Target, a dihydroneopterin aldolase from unclassified Betaproteobacteria: MSLLTTKEFTDCRCIFFDELELSARIGVHPEEQNRTQKILVWLKLYLPQKNASSPSDNIKHVLDYDNVRAGITAIVSERHFYLQETLIDKIAAFCIELRNIKAVEVKIAKVEAYENCKAVGIEVIKWK

Starting binder, a nanobody: QVQLVESGGGSVQAGGSLRLSCAASGQIFRIKQTGWFRQAPGKEREGVAALLGGGILTYYADSVKGRFTVSLDNAKNTVYLQMNSLKPEDTALYYCAAAKEIDLHFNYEDEYDYWGQGTQVTVSA

Structure prediction before any mutation:
């Protein structure tokens, strides 16, 4: 269920990334050290509609999602993260500090952790 | 209240280098993004470089890519602009600016909340 269906977000637009695939150095297990593994990122950014569109079709008036992707990529690539909790907190903090963002939902998942499990991850919501 | 003070400007011959400094004081925890702007005589002020989130992402105008580098010294609350291979067209008044929120276009001056007074850079042929 999207936050767009809630009373507080009736005049919001959502910009999303679905299944952003990144290579991360992450985990506490010995086999995870000194290598990268695939992670997936889901992101929803909620903005007031008046700040999210361009009546004149001008890129200045809308969120630059190329740079959102670049920022997330830079965070994931910064260092080895022992915990998914630490990584998702840094991603969420970056996103919630973006101008005009009202809320953010972030989910990340390791997809190579278990033979019998497609993914294990964490999802958070932050409000401004 | 945040105050920004630029220094390091001066005169240099083409091909030379200068390092500008922007020292921040006051409520510095409010700063989420720092940018460098410049204004040449008779021209509009333009974005040159920016740094966000302790350096996780940087921006450079096409005219300065590969020549200018922005960096942060957290211990001194100072942002630097290293300018190499300077050209006469880099002559301008250089301003440091800071924002309370991140704007991922980086170069829109109306998105910056605090401004320094500027430091002059003059590059002679």
């Amino acid at each position: 269920m999207s936050l767009l269906t809630t009373k507080e977000f009736t005049d919001c637009r959502c910009i999303f990334f679905d299944e952003l695939e990144l290579s991360a150095r992450i985990g506490v297990h010995p086999e995870e050290q000194n290598r990268t593994q695939k992670i997936l990122v889901w992101l929803k950014l909620y903005l007031p509609q008046k700040n999210a569109s361009s009546p004149s079709d001008n890129i200045k008036h809308v969120l630059d999602y190329d740079n959102v992707r670049a920022g997330i990529t830079a965070i994931v690539s910064e260092r080895h993260f022992y915990l998914q909790e630490t990584l998702i907190d840094k991603i969420a903090a970056f996103c919630i500090e973006l101008r005009n963002i009202k809320a953010v939902e972030v989910k990340i998942a390791k997809v190579e952790a278990y033979e019998n499990c497609k993914a294990v991850g964490i999802e958070v919501i932050k409000w401004k | 209240q945040v105050q920004l003070v630029e220094s390091g400007g001066g005169s240099v011959q083409a091909g030379g280098s200068l390092r500008l400094s922007c020292a921040a004081s006051g409520q510095i925890f409010r700063i989420k993004q720092t940018g460098w702007f410049r204004q040449a005589p008779g021209k509009e002020r333009e974005g040159v470089a920016a740094l966000l989130g302790g350096g996780i992402l940087t921006y450079y105008a096409d005219s300065v890519k590969g020549r200018f580098t922005v960096s942060l010294d957290n211990a001194k609350n100072t942002v630097y602009l290293q300018m190499n291979s300077l050209k006469p067209e880099d002559t301008a008044l250089y301003y440091c600016a800071a924002a309370k929120e991140i704007d991922l276009h980086f170069n829109y001056e109306d998105e910056y909340d605090y401004w320094g007074q500027g430091t002059q850079v003059t590059v002679s042929a």

The target site comprises helical residues I59, K60, N67, V68, A70, G71, A74, I75, F94 and E97, and loop residues V62, L63, D64, L98, R99, N100 and K128. The nanobody, numbered sequentially, meets it through K32 in CDR1, L52, I56 and L57 in CDR2, and a stretch of CDR3 from E101 to E111. All structures and binding outcomes here come from computation, not measurement. Each variant places binder substitutions on the parent, the best design so far.

The first variant is I56Y/H105W. I56 rests on target I75 and F94, while H105 hydrogen bonds to the backbone of target I59 and V62 and lies against K60 and D64. Once the pair is introduced, predicted binding weakens. The model finds no reliable pose, so the larger rings may not fit, though neither can be singled out.

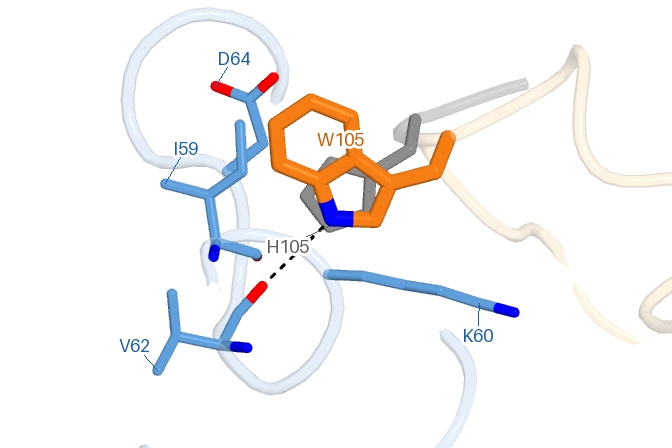
H105W near target I59, K60, V62 and D64, with the old side chain gray, the new one orange and target residues blue. Here and below, any dashes link polar atoms that lie close in one sampled model; a bond that most other predictions lack is treated as absent in the text.

D103W/Y108S replaces an aspartate that grazes target R99 and a tyrosine that lies on target K60. This variant's computed binding is weaker than the parent's. W103 packs against R99 and H105 adds contact with target I59, but S108 has no stable partner. Uncovering K60 may cost more than these additions return.

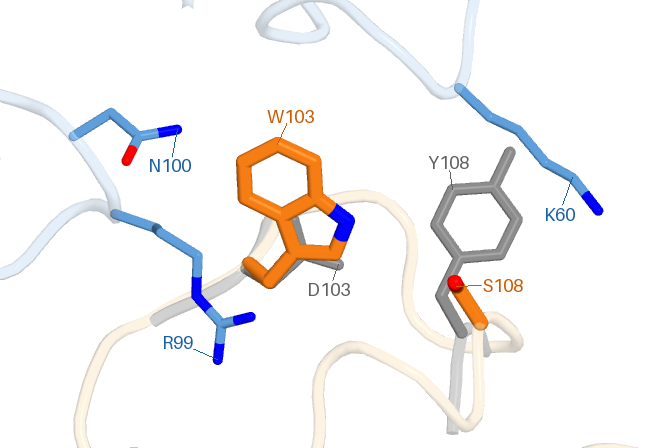
D103W/Y108S with target K60, R99 and N100.

In I102T/Y108Q, the outgoing isoleucine sits on target F94, E97 and L98 and pairs its backbone with those of E97 and R99, and Y108 covers K60. The outcome is a predicted loss of binding. T102 retains only the L98 packing and the R99 backbone bond, and Q108 hardly reaches K60. Threonine is probably too small and polar for this largely hydrophobic patch, although either substitution could contribute.

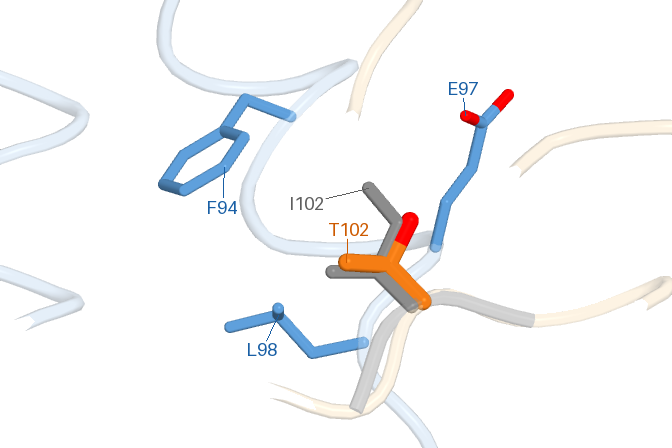
I102T with target F94, E97 and L98.

Y108E/D110E alters the tyrosine on target K60 and an aspartate that only brushes the same lysine. With both in place, the binder is predicted to be neither tighter nor weaker. E108 forms a salt bridge with K60, while E110 makes no lasting contact. Charge pairing seems able to stand in for ring packing here, and the starting design remains the parent.

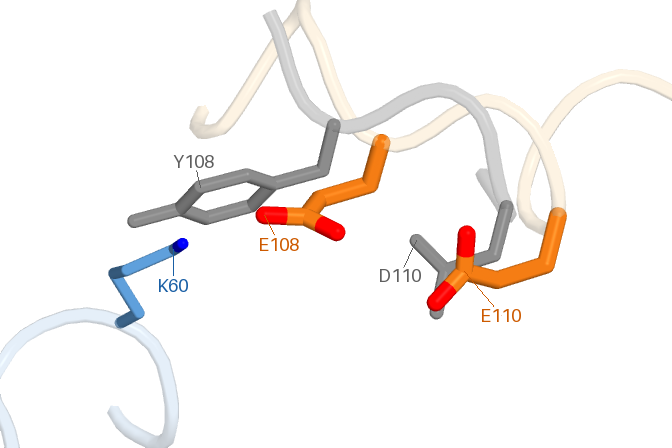
Y108E/D110E with target K60.

Next is K32R/E111L. K32 packs and pairs its charge with target E97, and E111 holds target R99 through packing, a salt bridge and a backbone hydrogen bond. Modelled binding falls below the parent's. R32 reproduces the lysine's contacts, and L111 keeps all but the salt bridge. Leucine may offer too little in exchange for that charge pair, but a cost from R32 cannot be excluded.

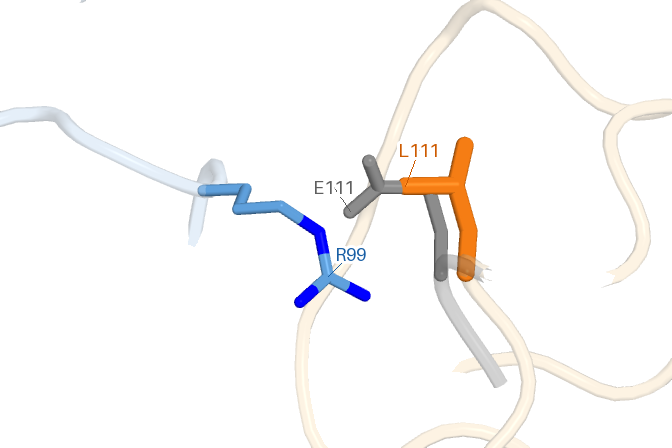
E111L with target R99.

D110E/E111Y changes the aspartate at the edge of target K60 and the glutamate bridged to target R99. The computed result is a gain in binding. E110 now packs on K60 and forms a salt bridge, plausibly thanks to its extra methylene. Y111 gives up the salt bridge and backbone bond but packs on R99, and a broad ring is a good partner for arginine's flat guanidinium group. The two share the credit, and this variant becomes the parent.

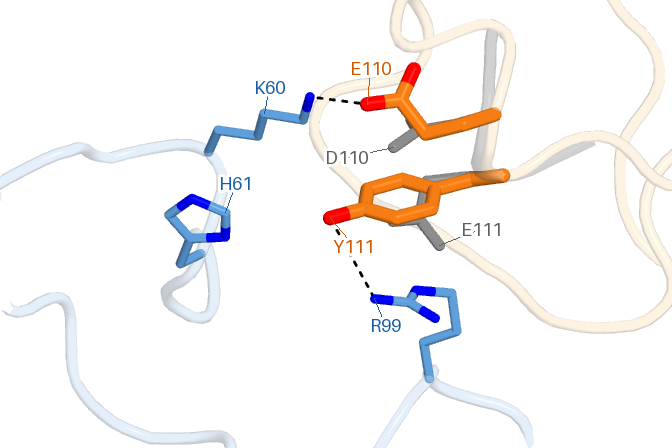
D110E/E111Y with target K60, H61 and R99.

F106L/Y111D replaces a phenylalanine that skims target N67, along with the new tyrosine on R99. Once these are introduced, the binder is predicted to be much weaker. L106 has no steady contact, and D111 bonds to R99 through the backbone without packing on it. A new salt bridge from D103 to R99 does not compensate. Losing the ring on R99 is a likely cost, and F106 may also help shape the loop.

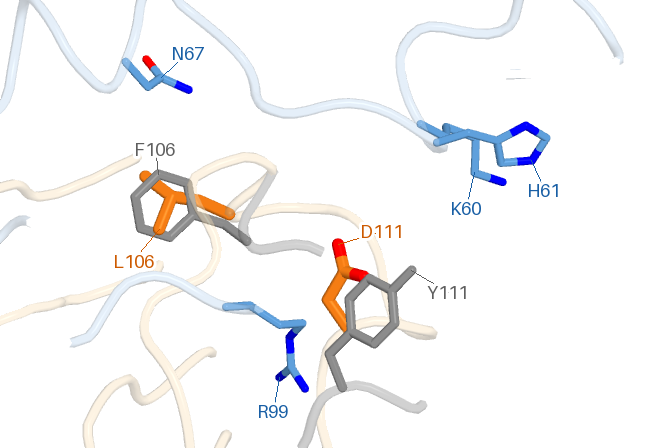
F106L/Y111D with target K60, H61, N67 and R99.

In K32R/H105G, the lysine is paired with target E97, and the histidine lies on target K60 while bonding to the I59 and V62 backbone. The variant's expected binding is weaker than the parent's. R32 again matches the lysine's contacts, whereas G105 loses its hold on the target. The missing histidine is the likelier cause, perhaps compounded by glycine's flexibility.

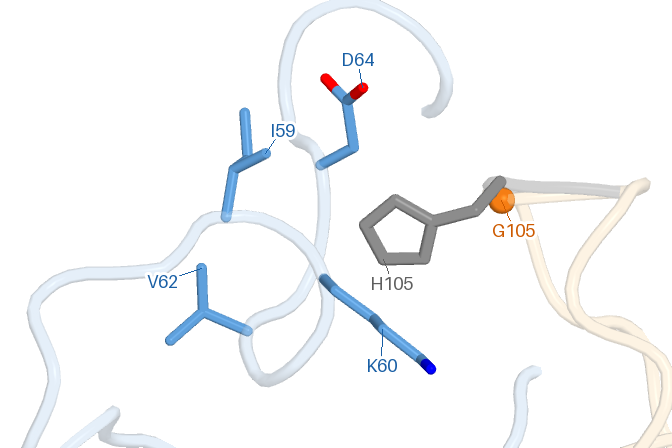
H105G with target I59, K60, V62 and D64.

E101L/L104I follows. E101 packs on target R99 and forms a salt bridge with K128, while L104 nestles among target N67, V68, F94 and L98, with a backbone hydrogen bond to N67. The outcome is a large predicted loss of binding. No dependable pose emerges, so contacts cannot explain it. Removing the charge could matter, as could moving the branch point of residue 104 closer to the backbone.

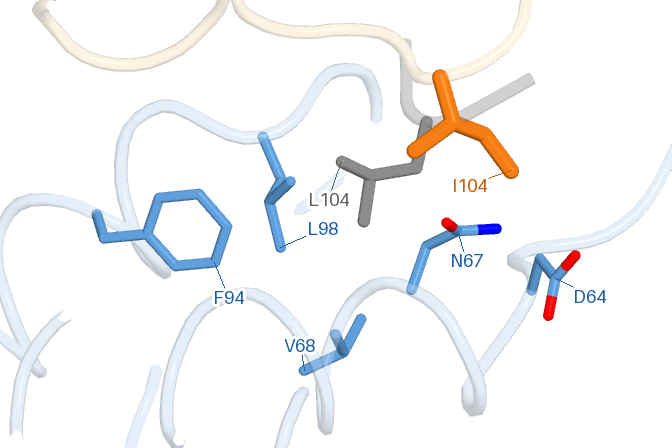
L104I with target D64, N67, V68, F94 and L98.

H105G/Y111V removes the histidine from the target's I59 to V62 stretch and the tyrosine from R99. With these substitutions, modelled binding weakens. G105 again has no stable contact, and V111 makes only a backbone bond to R99, which gains a salt bridge from D103. Both positions lose packing, and both probably contribute.

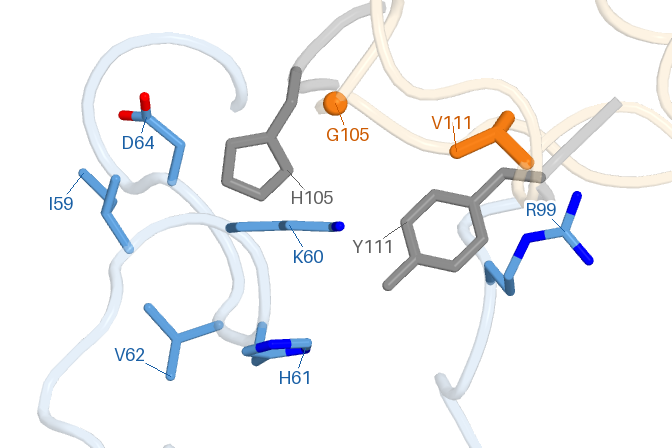
H105G/Y111V with target I59, K60, H61, V62, D64 and R99.

D103M/F106G changes two residues that make only glancing contact, with target R99 and N67 respectively. Binding is computed to be weaker than the parent's. M103 packs on R99, G106 has no steady partner, and H105 trades its bond to the V62 backbone for one to K60. These shifts do not clearly explain the result. Glycine may loosen CDR3, or an acid may be preferable beside R99.

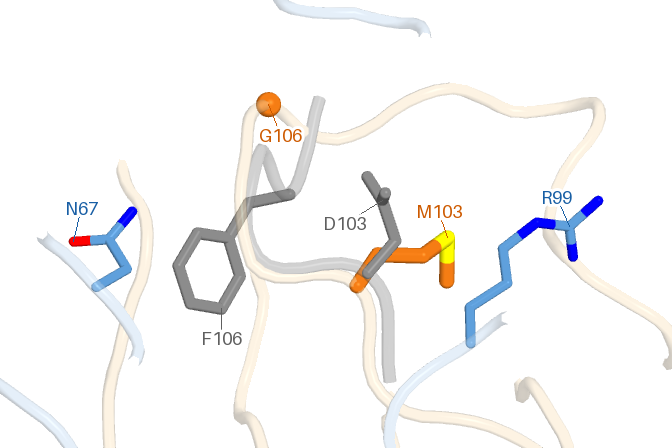
D103M/F106G with target N67 and R99.

In I102Q/L104I, the outgoing I102 packs on target E97 and L98 and bonds to the E97 and R99 backbone, and L104 occupies the hollow formed by N67, V68, F94 and L98. The prediction is a large loss of binding, with no credible pose. Glutamine brings a polar amide to a hydrophobic surface. Both variants carrying L104I lose their pose, which suggests that branching near the backbone fits poorly, although it is never tested alone.

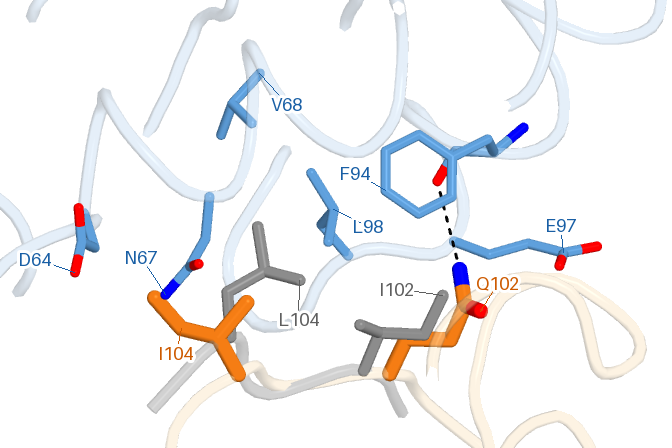
I102Q/L104I with target D64, N67, V68, F94, E97 and L98.

E101Y/E110A replaces the glutamates paired with target K128 and K60, respectively. Once they are exchanged, the binder is expected to be weaker. Y101 still packs on R99, but both salt bridges disappear, as do the hydrogen bonds from L104 to N67 and from H105 to target I59 and V62. L57 gains contact with F94 and D103 pairs with R99. Losing the acids may let CDR3 shift from its seat.

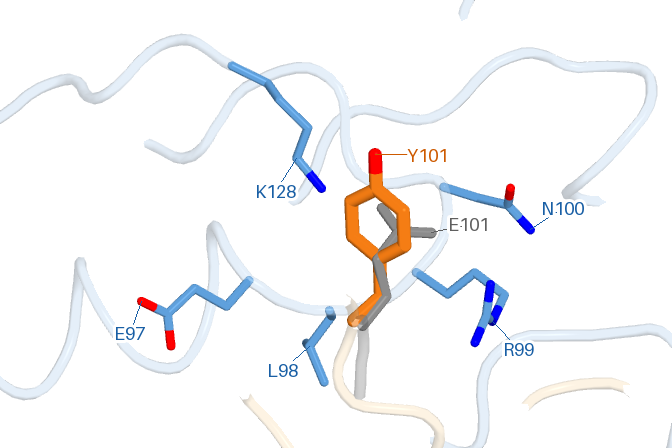
E101Y with target E97, L98, R99, N100 and K128.

I102P/Y111D alters the isoleucine bonded to the target's E97 and R99 backbone and the tyrosine lying on R99. Its predicted binding is below the parent's. P102 keeps the L98 packing and R99 bond but loses E97, consistent with proline having no backbone NH to donate. D111 and E101 each make a backbone bond to R99, which apparently does not offset the lost interactions.

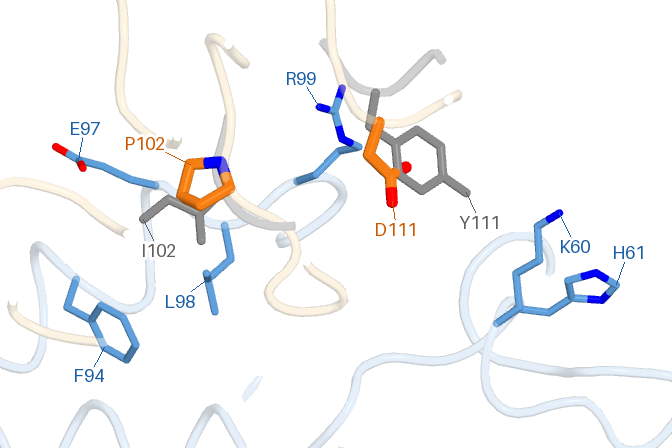
I102P/Y111D with target K60, H61, F94, E97, L98 and R99.

L104F/F106W changes the leucine among target N67, V68, F94 and L98 and the phenylalanine that skims N67. The outcome is a large predicted gain in binding. F104 keeps all of the leucine's packing partners and also reaches target L63, while D103 gains a salt bridge to R99. The gain comes despite losing the backbone bond to N67, the H105 bonds to target I59 and V62, and the E110 salt bridge. Fuller occupation of the hydrophobic hollow is the likeliest reason, though W106, which has no steady target contact, may help by shaping the loop. This variant becomes the parent.

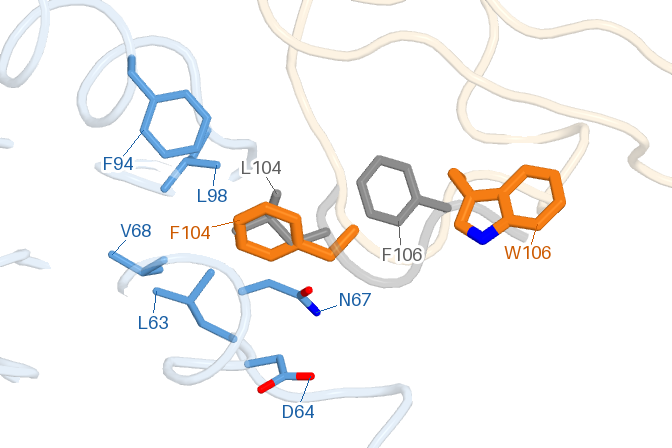
L104F/F106W with target L63, D64, N67, V68, F94 and L98.

The best design overall is L104F/F106W/D110E/E111Y, predicted to bind far better than the start and with a confidently modelled interface: QVQLVESGGGSVQAGGSLRLSCAASGQIFRIKQTGWFRQAPGKEREGVAALLGGGILTYYADSVKGRFTVSLDNAKNTVYLQMNSLKPEDTALYYCAAAKEIDFHWNYEEYYDYWGQGTQVTVSA

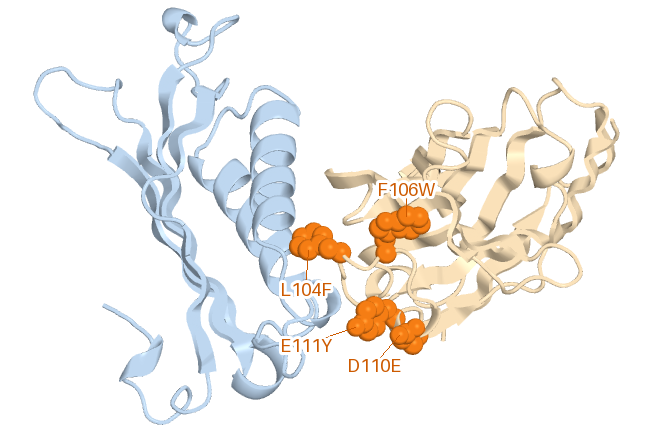
The final complex, with the target pale blue, the binder pale orange and side chains that differ from the start as orange spheres.

The predictions favor a hydrophobic center on CDR3: phenylalanine at binder position 104, against target L63, N67, V68, F94 and L98, and isoleucine at 102, with its backbone free to pair with E97 and R99. CDR2 extends this surface, with I56 on target G71, I75 and F94, L57 on A70 and G71, and binder Y59 hydrogen bonded to N67.

Around that center, the favored design matches the target's charges. Binder K32 pairs with E97, E101 with R99 and K128, and D103 with R99. Tyrosine at 111 also lies on R99, while H105 and Y108 pack and hydrogen bond with target K60. Glutamate appears tolerable at 108. A large aromatic at 106 and glutamate at 110 belong to the best design, though neither holds the target steadily there.

Since every substitution is tested in a pair, the cautions are inferences. The predictions disfavor isoleucine at 104, polar residues or proline at 102, glycine at 105 or 106, small side chains at 111, loss of the acid at 101 or 103, short or neutral polar replacements for Y108, and enlarging 56 and 105 together.